Researcher: The target is a bacterial ribonuclease P protein component, with this sequence: MTKTPLMLRAAKDFAALQHSDRSRSDRLLVARFVSNGLDRTRFGISTGRRVGGAVVRNRIRRRVREGLRALVPRFVPGWDVLLVVRPASSTASQAELAQALERLLHKGGALQGEGIPR

The starting antibody Fv, numbered sequentially along each chain, is: VH: EVQLVESGGGVVQPGGSLRLSCAASGFTFSSSNMHWVRQAPGKGLEWVSVILASGGRTYYADSVKGRFSISRDDSKNSLYLQMNSLRTEDTALYYCAKHTYYYGPDGIPRPLGMDVWGQGTTVTVSS VL: QSVLTQPPSASGTPGQRVTISCSGSSSNIGGSYVNWYQQLPGTAPKLLIYSNDDRPSGVPDRFSGSKSGTSASLAISGLQSEDEADYYCAAYESPQITVFGGGTKLTVL

Co-folded model of the target and the binder:
């Protein structure tokens, strides 16, 4: 049993997600969803230059992965999800990031169980 | 050699029941999502149902929901479709199909879609 | 009827390039990987294209797929007589619900 989310790495997988019509967003993140037909859900994280320099971008990627790790038991299988980090995330608390992840994944149908955002 | 062999088709009256079986060989059945897909005479493909490898979750097309039940027995490498309250519109050739994924060069699982199909078993619903 | 719309027929002569379209919506093709299936007369379907544009082992590279927005396309270059078959696109309407196109009968003249 894995406690870590499956992370996408191939450029073609990110490209497919970038053009998805299924998206949810808030101040911190954009989540894009593609149905993948697997019995597992996979994640990509995208950071742009407006988020900050390399150190900042790597730190926010780590923080997003940590937020996802807490949600692993609740993932609905069959989604590819691209999480596009918006500039406001660089100054957001870990609690704010975790709440954004939970809310957007739930609204997109990739998360089950309690924790319904307001 | 990967093989899927359907059985259990036949002629039945409307309102009747029928149970289809699919015997699998040549692959790790317990690791595969398994589908039923049907094709009415002279018509296109219609997806019917899937049962997932992990957790045993099931999903159905709206046209059969509440009437059909998909199940699997991993110890027998067998897939089943219990069809109740049959209608003339359910007349079709019923295929079982295997959907798995493989690891690409980057180690990430990738879907193959329904990569292996049986030859089908015929269900005729008529009075 | 089918959720995904395909032309009911297509034709070409040996050596030509033929394109088969598949039109859907944001609830399926727009948020899904697309697969293509080939069904030769009297046989079970065979997976031809998966994940929009990938080919399974054994499928010639003259078959290619593409996806843009809510539409997908199958192209067959160097058309051969054995390509005469029915072709179906498929997508997901939710992570586990598959929908098919109505099928395209390809005739090789």
């Amino acid at each position: 049993m894995t406690k870590t989310p499956l992370m996408l790495r191939a450029a073609k997988d990110f490209a497919a997600l970038q053009h998805s019509d299924r998206s949810r967003s808030d101040r911190l993140l954009v989540a894009r969803f593609v149905s993948n037909g697997l019995d597992r859900t996979r994640f990509g994280i995208s950071t742009g230059r407006r988020v900050g320099g390399a150190v900042v971008r790597n730190r926010i990627r780590r923080r997003v992965r940590e937020g996802l790790r807490a949600l692993v038991p609740r993932f609905v299988p069959g989604w590819d999800v691209l999480l596009v980090v918006r500039p406001a995330s660089s100054t957001a608390s870990q609690a704010e990031l975790a709440q954004a992840l939970e809310r957007l994944l739930h609204k997109g149908g990739a998360l089950q169980g309690e924790g319904i955002p307001r | 050699e990967v093989q899927l062999v359907e059985s259990g088709g036949g002629v039945v009256q409307p309102g009747g029941s029928l149970r289809l079986s699919c015997a699998a060989s040549g692959f790790t059945f317990s690791s595969s999502n398994m589908h039923w897909v049907r094709q009415a005479p002279g018509k296109g493909l219609e997806w019917v149902s899937v049962i997932l490898a992990s957790g045993g979750r099931t999903y159905y097309a709206d046209s059969v929901k509440g009437r059909f039940s998909i199940s699997r027995d991993d110890s027998k490498n067998s897939l089943y479709l219990q069809m109740n309250s049959l209608r003339t519109e359910d007349t079709a050739l019923y295929y079982c199909a295997k959907h798995t994924y493989y690891y690409g060069p980057d180690g990430i699982p990738r879907p193959l879609g329904m990569d292996v199909w049986g030859q089908g078993t015929t269900v005729t619903v008529s009075s | 009827q089918s959720v995904l719309t395909q032309p009911p027929s297509a034709s070409g002569t040996p050596g030509q390039r033929v394109t088969i379209s598949c039109s859907g919506s944001s609830s399926n093709i727009g948020g899904s990987y697309v697969n293509w299936y080939q069904q030769l007369p009297g046989t079970a379907p065979k997976l031809l294209i998966y994940s929009n544009d990938d080919r399974p082992s054994g499928v010639p590279d003259r078959f290619s797929g593409s996806k843009s927005g809510t539409s997908a396309s199958l192209a067959i270059s160097g058309l051969q007589s054995e390509d005469e078959a029915d072709y179906y696109c498929a997508a997901y309407e939710s992570p586990q619900i598959t929908v098919f196109g109505g099928g395209t009968k390809l005739t090789v003249l």

Modeller: All the structures and binding effects here are computed, not measured.

Researcher: The first mutant has H:Arg110→Leu in the heavy chain and L:Tyr92→Phe in the light. I'm worried it might wreck binding. Should I be?

Modeller: Yes, binding is predicted to worsen sharply. In the starting design, our reference, H:Arg110 in CDR-H3 forms a salt bridge with the target's Asp13, while L:Tyr92 in CDR-L3 rests against Ser35, Asn36 and Gly37 (unprefixed residues are always the target's). The swaps remove a charge and a hydroxyl, but the mutant has no reliable modelled position, so I can't apportion blame.

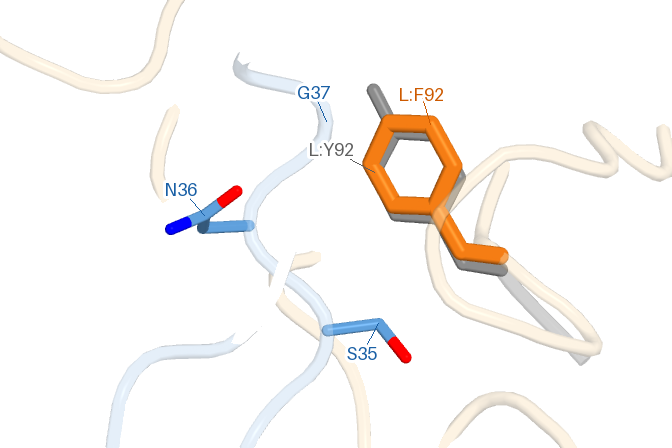
L:Tyr92→Phe beside Ser35, Asn36 and Gly37, with the old side chain gray, the new one orange and target residues blue. Each close-up shows one of several predicted models, with close polar atoms joined by dashes; only those that persist from model to model count as bonds in the text.

Researcher: How would you describe the impact of H:Asn33→His with L:Pro95→Tyr?

Modeller: Strongly negative, most likely. H:Asn33 in CDR-H1 only grazes the Gly37–Asp39 loop, and L:Pro95 in CDR-L3 sits against Gly78 and Trp79. Bulkier rings might crowd either spot, and losing proline may loosen its loop, but the predicted complex is too uncertain to tell.

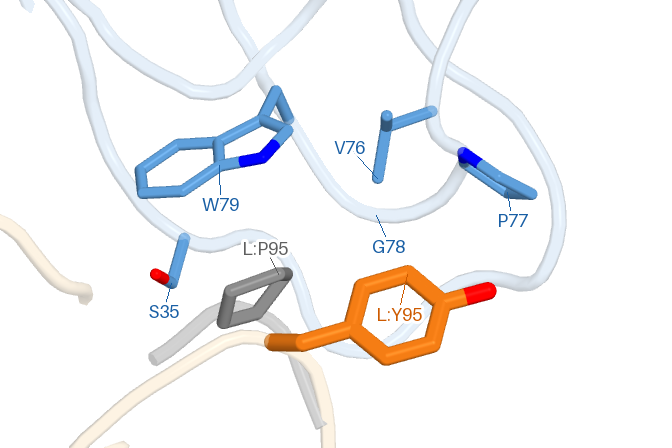
L:Pro95→Tyr with Ser35 and Val76 through Trp79.

Researcher: Does H:Arg110→Asp alone favour binding or disfavour it?

Modeller: It heavily disfavours it in the prediction, again leaving no dependable binding arrangement. Aspartate would put a negative charge where arginine pairs with Asp13, on a target helix. I infer that this salt bridge outweighs arginine's awkward closeness to the positive Arg42. The starting design remains the reference.

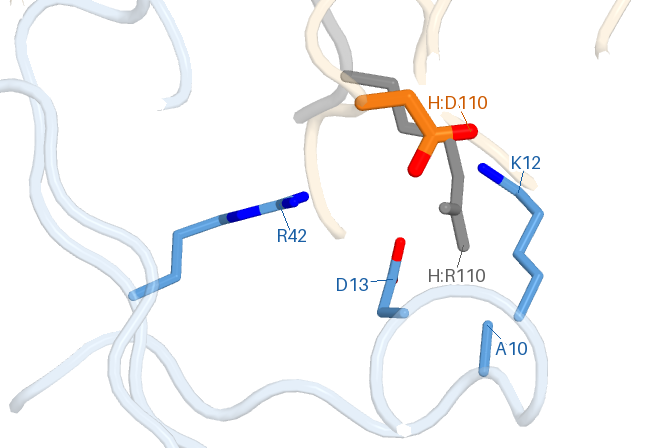
H:Arg110→Asp with Ala10, Lys12, Asp13 and Arg42.

Researcher: Should I worry about H:Pro109→Leu together with L:Tyr33→Phe?

Modeller: Yes, predicted binding weakens, so neither stays. H:Pro109 touches Leu6 and hydrogen-bonds to Arg42 through its backbone, whereas leucine meets Leu38 instead. In CDR-L1, phenylalanine keeps tyrosine's contacts with Ala16 and Val34 but lacks the hydroxyl to bond with Asp80. Contact with Asn36 and a backbone bond to Ser35 also go. Either swap could be responsible.

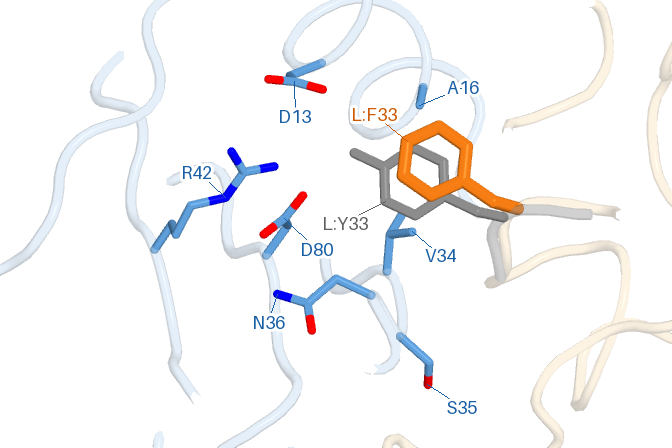
L:Tyr33→Phe among Asp13, Ala16, Val34, Ser35, Asn36, Arg42 and Asp80.

Researcher: What impact would L:Ser26→Thr have?

Modeller: A negligible one, most likely. Both of these small polar residues lie against Asp21 from CDR-L1, and the added methyl finds no new partner. The reference stands.

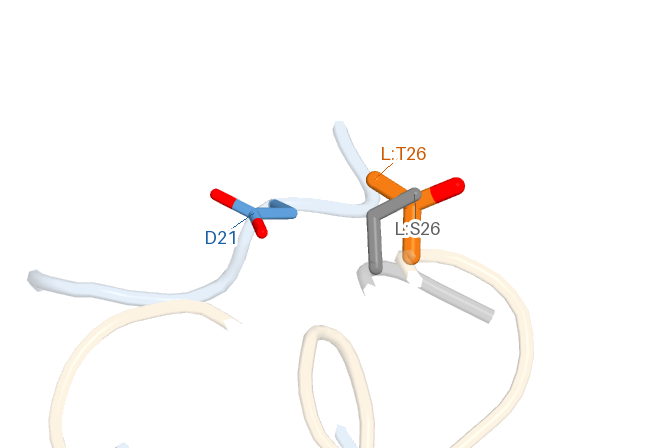
L:Ser26→Thr next to Asp21.

Researcher: Do H:Asn33→Gln and L:Gly31→Ser together favour binding or disfavour it?

Modeller: They favour it greatly in the prediction, and this mutant becomes the reference. Where asparagine only skims the target loop, glutamine hydrogen-bonds to the backbone of Gly37 and Asp39, plausibly because its amide reaches one carbon further. L:Ser31 keeps glycine's backbone bond to Ser35. Elsewhere, H:Pro111 meets Asn36 and H:Arg110 eases away from Arg42, while L:Ser27 loses a bond to Arg22. Glutamine is the tempting explanation, but the swaps come as a pair.

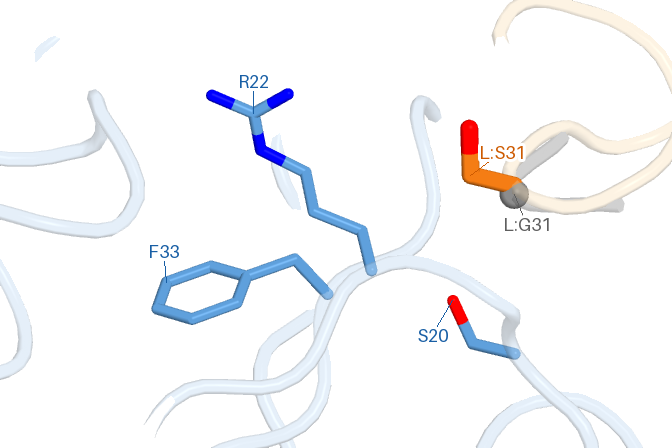
L:Gly31→Ser with Ser20, Arg22 and Phe33.

Researcher: Is there reason to fear H:Ile108→Met with L:Ser32→Val?

Modeller: Yes, binding is expected to fall steeply, and both are dropped. In CDR-H3, methionine keeps isoleucine's contact with Arg42 and extends to Leu6, Met7 and Leu8. Valine brushes only Val34, where serine also brushes Ser35. Nearby, L:Ser26 and L:Gly30 lose hold of Asp21, and H:Arg110 is close to Arg42 again. H:Tyr101 gains a bond to Asp39's backbone, evidently too little to compensate. A branched side chain may disturb CDR-L1, though that's an inference.

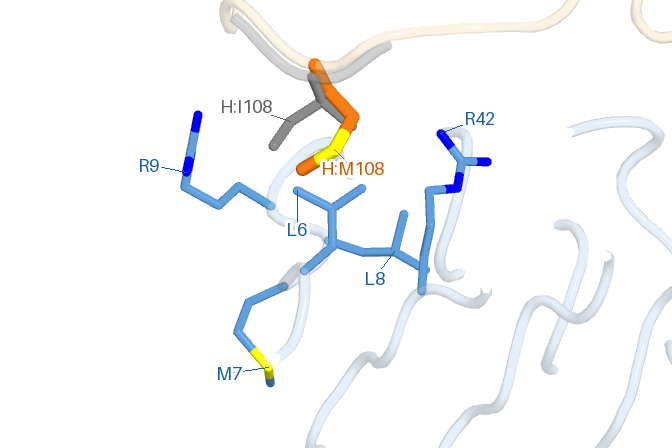
H:Ile108→Met with Leu6 through Arg9, and Arg42.

Researcher: How would you describe the effect of H:Ile108→Leu by itself?

Modeller: Positive, most likely, and it joins the reference. Leucine gives up Arg42 and settles against Leu6, Met7 and Leu8, a greasy stretch that should suit a nonpolar side chain. H:Leu52 also gains contact with Pro77, while H:Pro111 leaves Asn36. Methionine reaches the same stretch, which points suspicion at its companion valine without settling the matter.

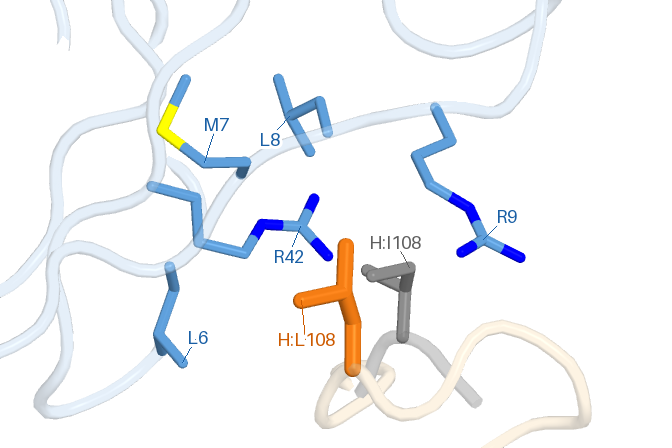
H:Ile108→Leu with Leu6 through Arg9, and Arg42.

Researcher: Does H:His99→Phe help binding or hinder it?

Modeller: It's predicted to help, so the reference takes it too. Histidine, at the base of CDR-H3, touches Gly37 and hydrogen-bonds to its backbone. Phenylalanine can't make that bond but covers both Gly37 and Leu38, and burying the leucine probably repays the loss. H:Gln33 also switches from Asp39's backbone to its side chain, and H:Pro109 picks up Arg40, while L:Tyr33 slips off Ala16.

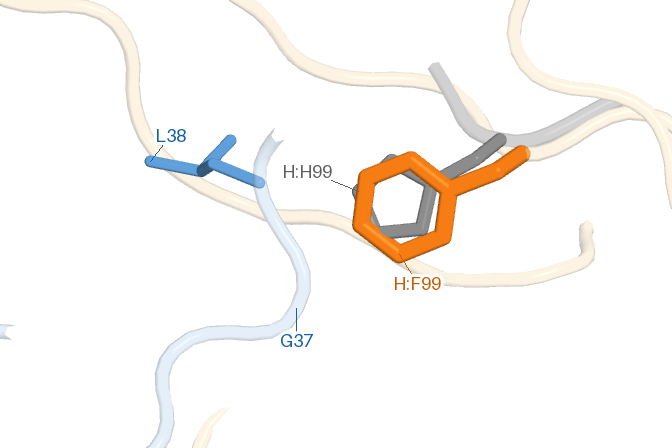
H:His99→Phe beside Gly37 and Leu38.

Researcher: Should H:Gln33→Asn with L:Gly30→Trp worry me?

Modeller: Yes, modelled binding declines, and the reference is unchanged. The shorter asparagine still bonds to Gly37's backbone but misses Asp39. H:Leu52 and H:Ala53 lose Asp39 too, though H:Ser54 bonds to it instead. Tryptophan trades glycine's backbone bond with Asp21 for a bond to His19's backbone and contact with Ser20 and Asp21. The result fits a preference for glutamine's reach, but tryptophan could equally be the cost.

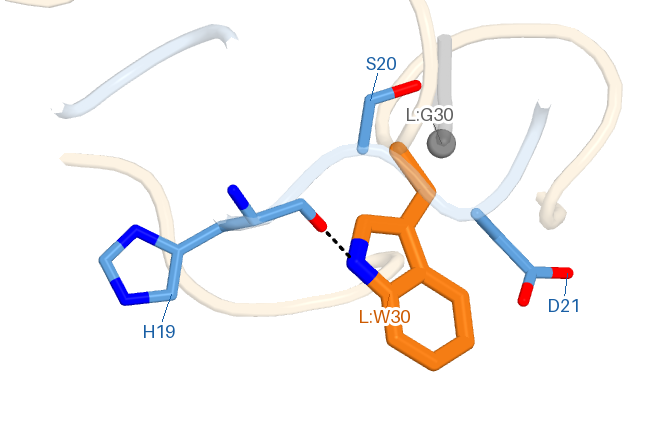
L:Gly30→Trp with His19, Ser20 and Asp21.

Researcher: How would you rate the impact of L:Tyr92→Asn?

Modeller: Negligible, most likely, so tyrosine stays. Its ring spans Ser35 to Gly37, whereas asparagine touches only Ser35 and hydrogen-bonds to it. The backbones of L:Ser94 and L:Pro95 bond to Ser35 as well. New polar contacts seem to offset the lost surface, so a ring appears optional here.

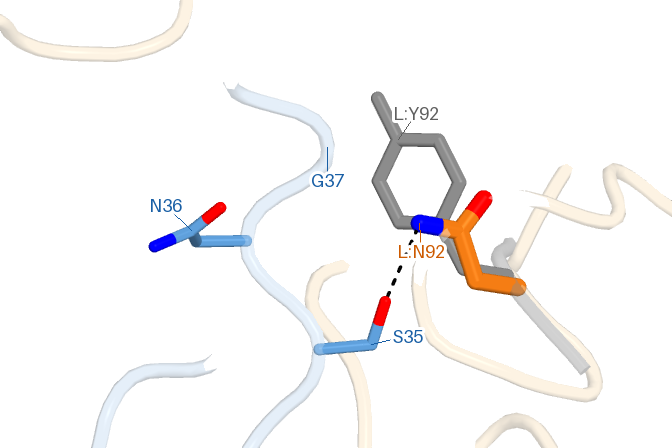
L:Tyr92→Asn beside Ser35, Asn36 and Gly37.

Researcher: Does H:Leu52→Tyr favour binding or disfavour it?

Modeller: Neither, the prediction suggests, and it isn't kept. Both residues lean on Asp39 from CDR-H2. With the larger ring, H:Gln33 and H:Ala53 lose their bonds to Asp39 and H:Arg57 leaves Pro77, while H:Pro109 meets Leu38 and L:Ser32 meets Ser35. Those particular bonds to Asp39 therefore look dispensable.

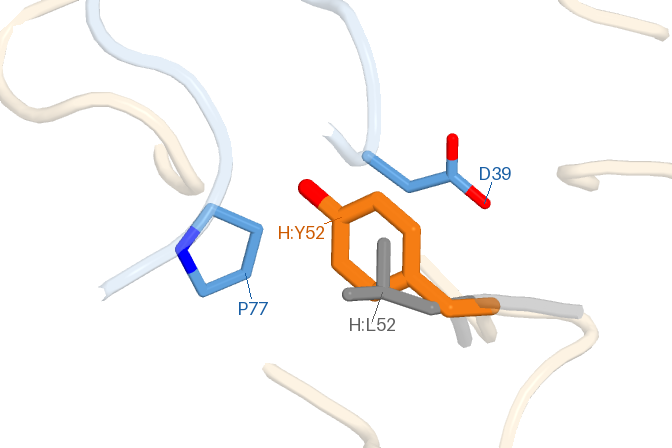
H:Leu52→Tyr with Asp39 and Pro77.

Researcher: Could H:Tyr101→Glu wreck binding?

Modeller: No, it seems to leave predicted binding alone, and the reference holds. Like tyrosine, glutamate lies against Leu38 from CDR-H3. It adds a salt bridge to Arg40 but also approaches the negative Asp39, so attraction and repulsion may cancel.

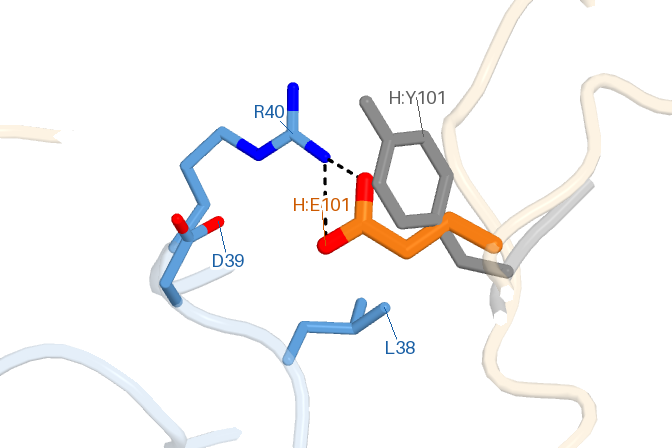
H:Tyr101→Glu with Leu38, Asp39 and Arg40.

Researcher: What's the impact of H:Arg110→Ser with H:Pro111→Val?

Modeller: Severely negative, most likely, so neither is adopted. Serine makes no lasting contact with the target, and the Asp13 salt bridge is gone. Valine keeps proline's contact with Leu38 but not Asn36, and H:Leu108 comes away from Leu6 and Leu8. Both swaps may unsettle CDR-H3, though every replacement of H:Arg110 tried accompanies a large predicted loss.

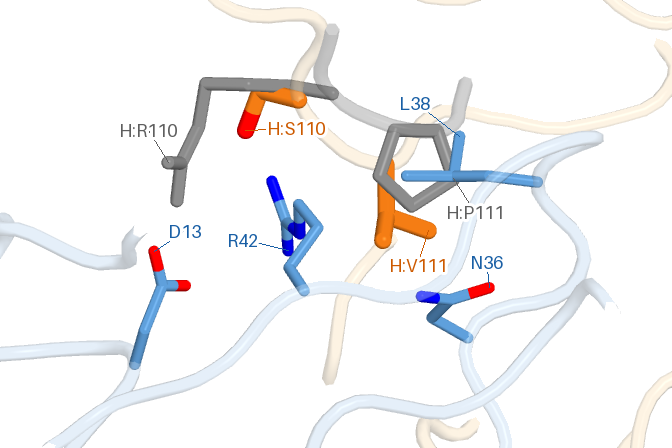
H:Arg110→Ser and H:Pro111→Val with Asp13, Asn36, Leu38 and Arg42.

Researcher: Which design comes out best overall?

Modeller: The one carrying H:Asn33→Gln, L:Gly31→Ser, H:Ile108→Leu and H:His99→Phe. It has a confidently modelled interface and is predicted to bind far better than the start: VH: EVQLVESGGGVVQPGGSLRLSCAASGFTFSSSQMHWVRQAPGKGLEWVSVILASGGRTYYADSVKGRFSISRDDSKNSLYLQMNSLRTEDTALYYCAKFTYYYGPDGLPRPLGMDVWGQGTTVTVSS VL: QSVLTQPPSASGTPGQRVTISCSGSSSNIGSSYVNWYQQLPGTAPKLLIYSNDDRPSGVPDRFSGSKSGTSASLAISGLQSEDEADYYCAAYESPQITVFGGGTKLTVL

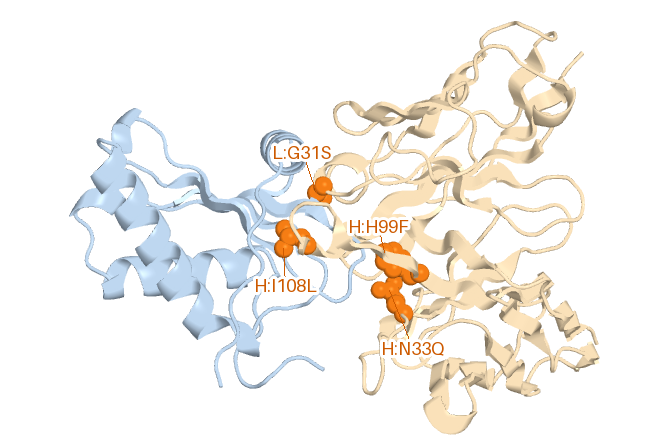
The final complex, with the target pale blue, the binder pale orange and side chains that differ from the start as orange spheres.

Researcher: What does this target want from a binder?

Modeller: The predictions favour a positive side chain facing Asp13, supplied by H:Arg110. They also favour nonpolar cover for the target's loops: leucine at H:108 against Leu6 through Leu8, and phenylalanine at H:99 over Gly37 and Leu38. Glutamine at H:33 offers an amide long enough to reach Gly37 and Asp39, though its predicted benefit is seen only alongside L:Ser31.

On the light chain, the best design keeps CDR-L1's backbone bonds to Asp21 and Ser35, L:Tyr33's bond to Asp80, and salt bridges from L:Asp53 and L:Asp54 to Lys12, which no swap probes. Positions L:26, L:92, H:52 and H:101 each tolerate an alternative without predicted gain.

The clearest thing to avoid is losing the arginine at H:110, especially to an acid. With less certainty, since the evidence comes from paired swaps, the predictions argue against replacing the CDR3 prolines, adding bulk at L:30 or L:32, or removing L:Tyr33's hydroxyl.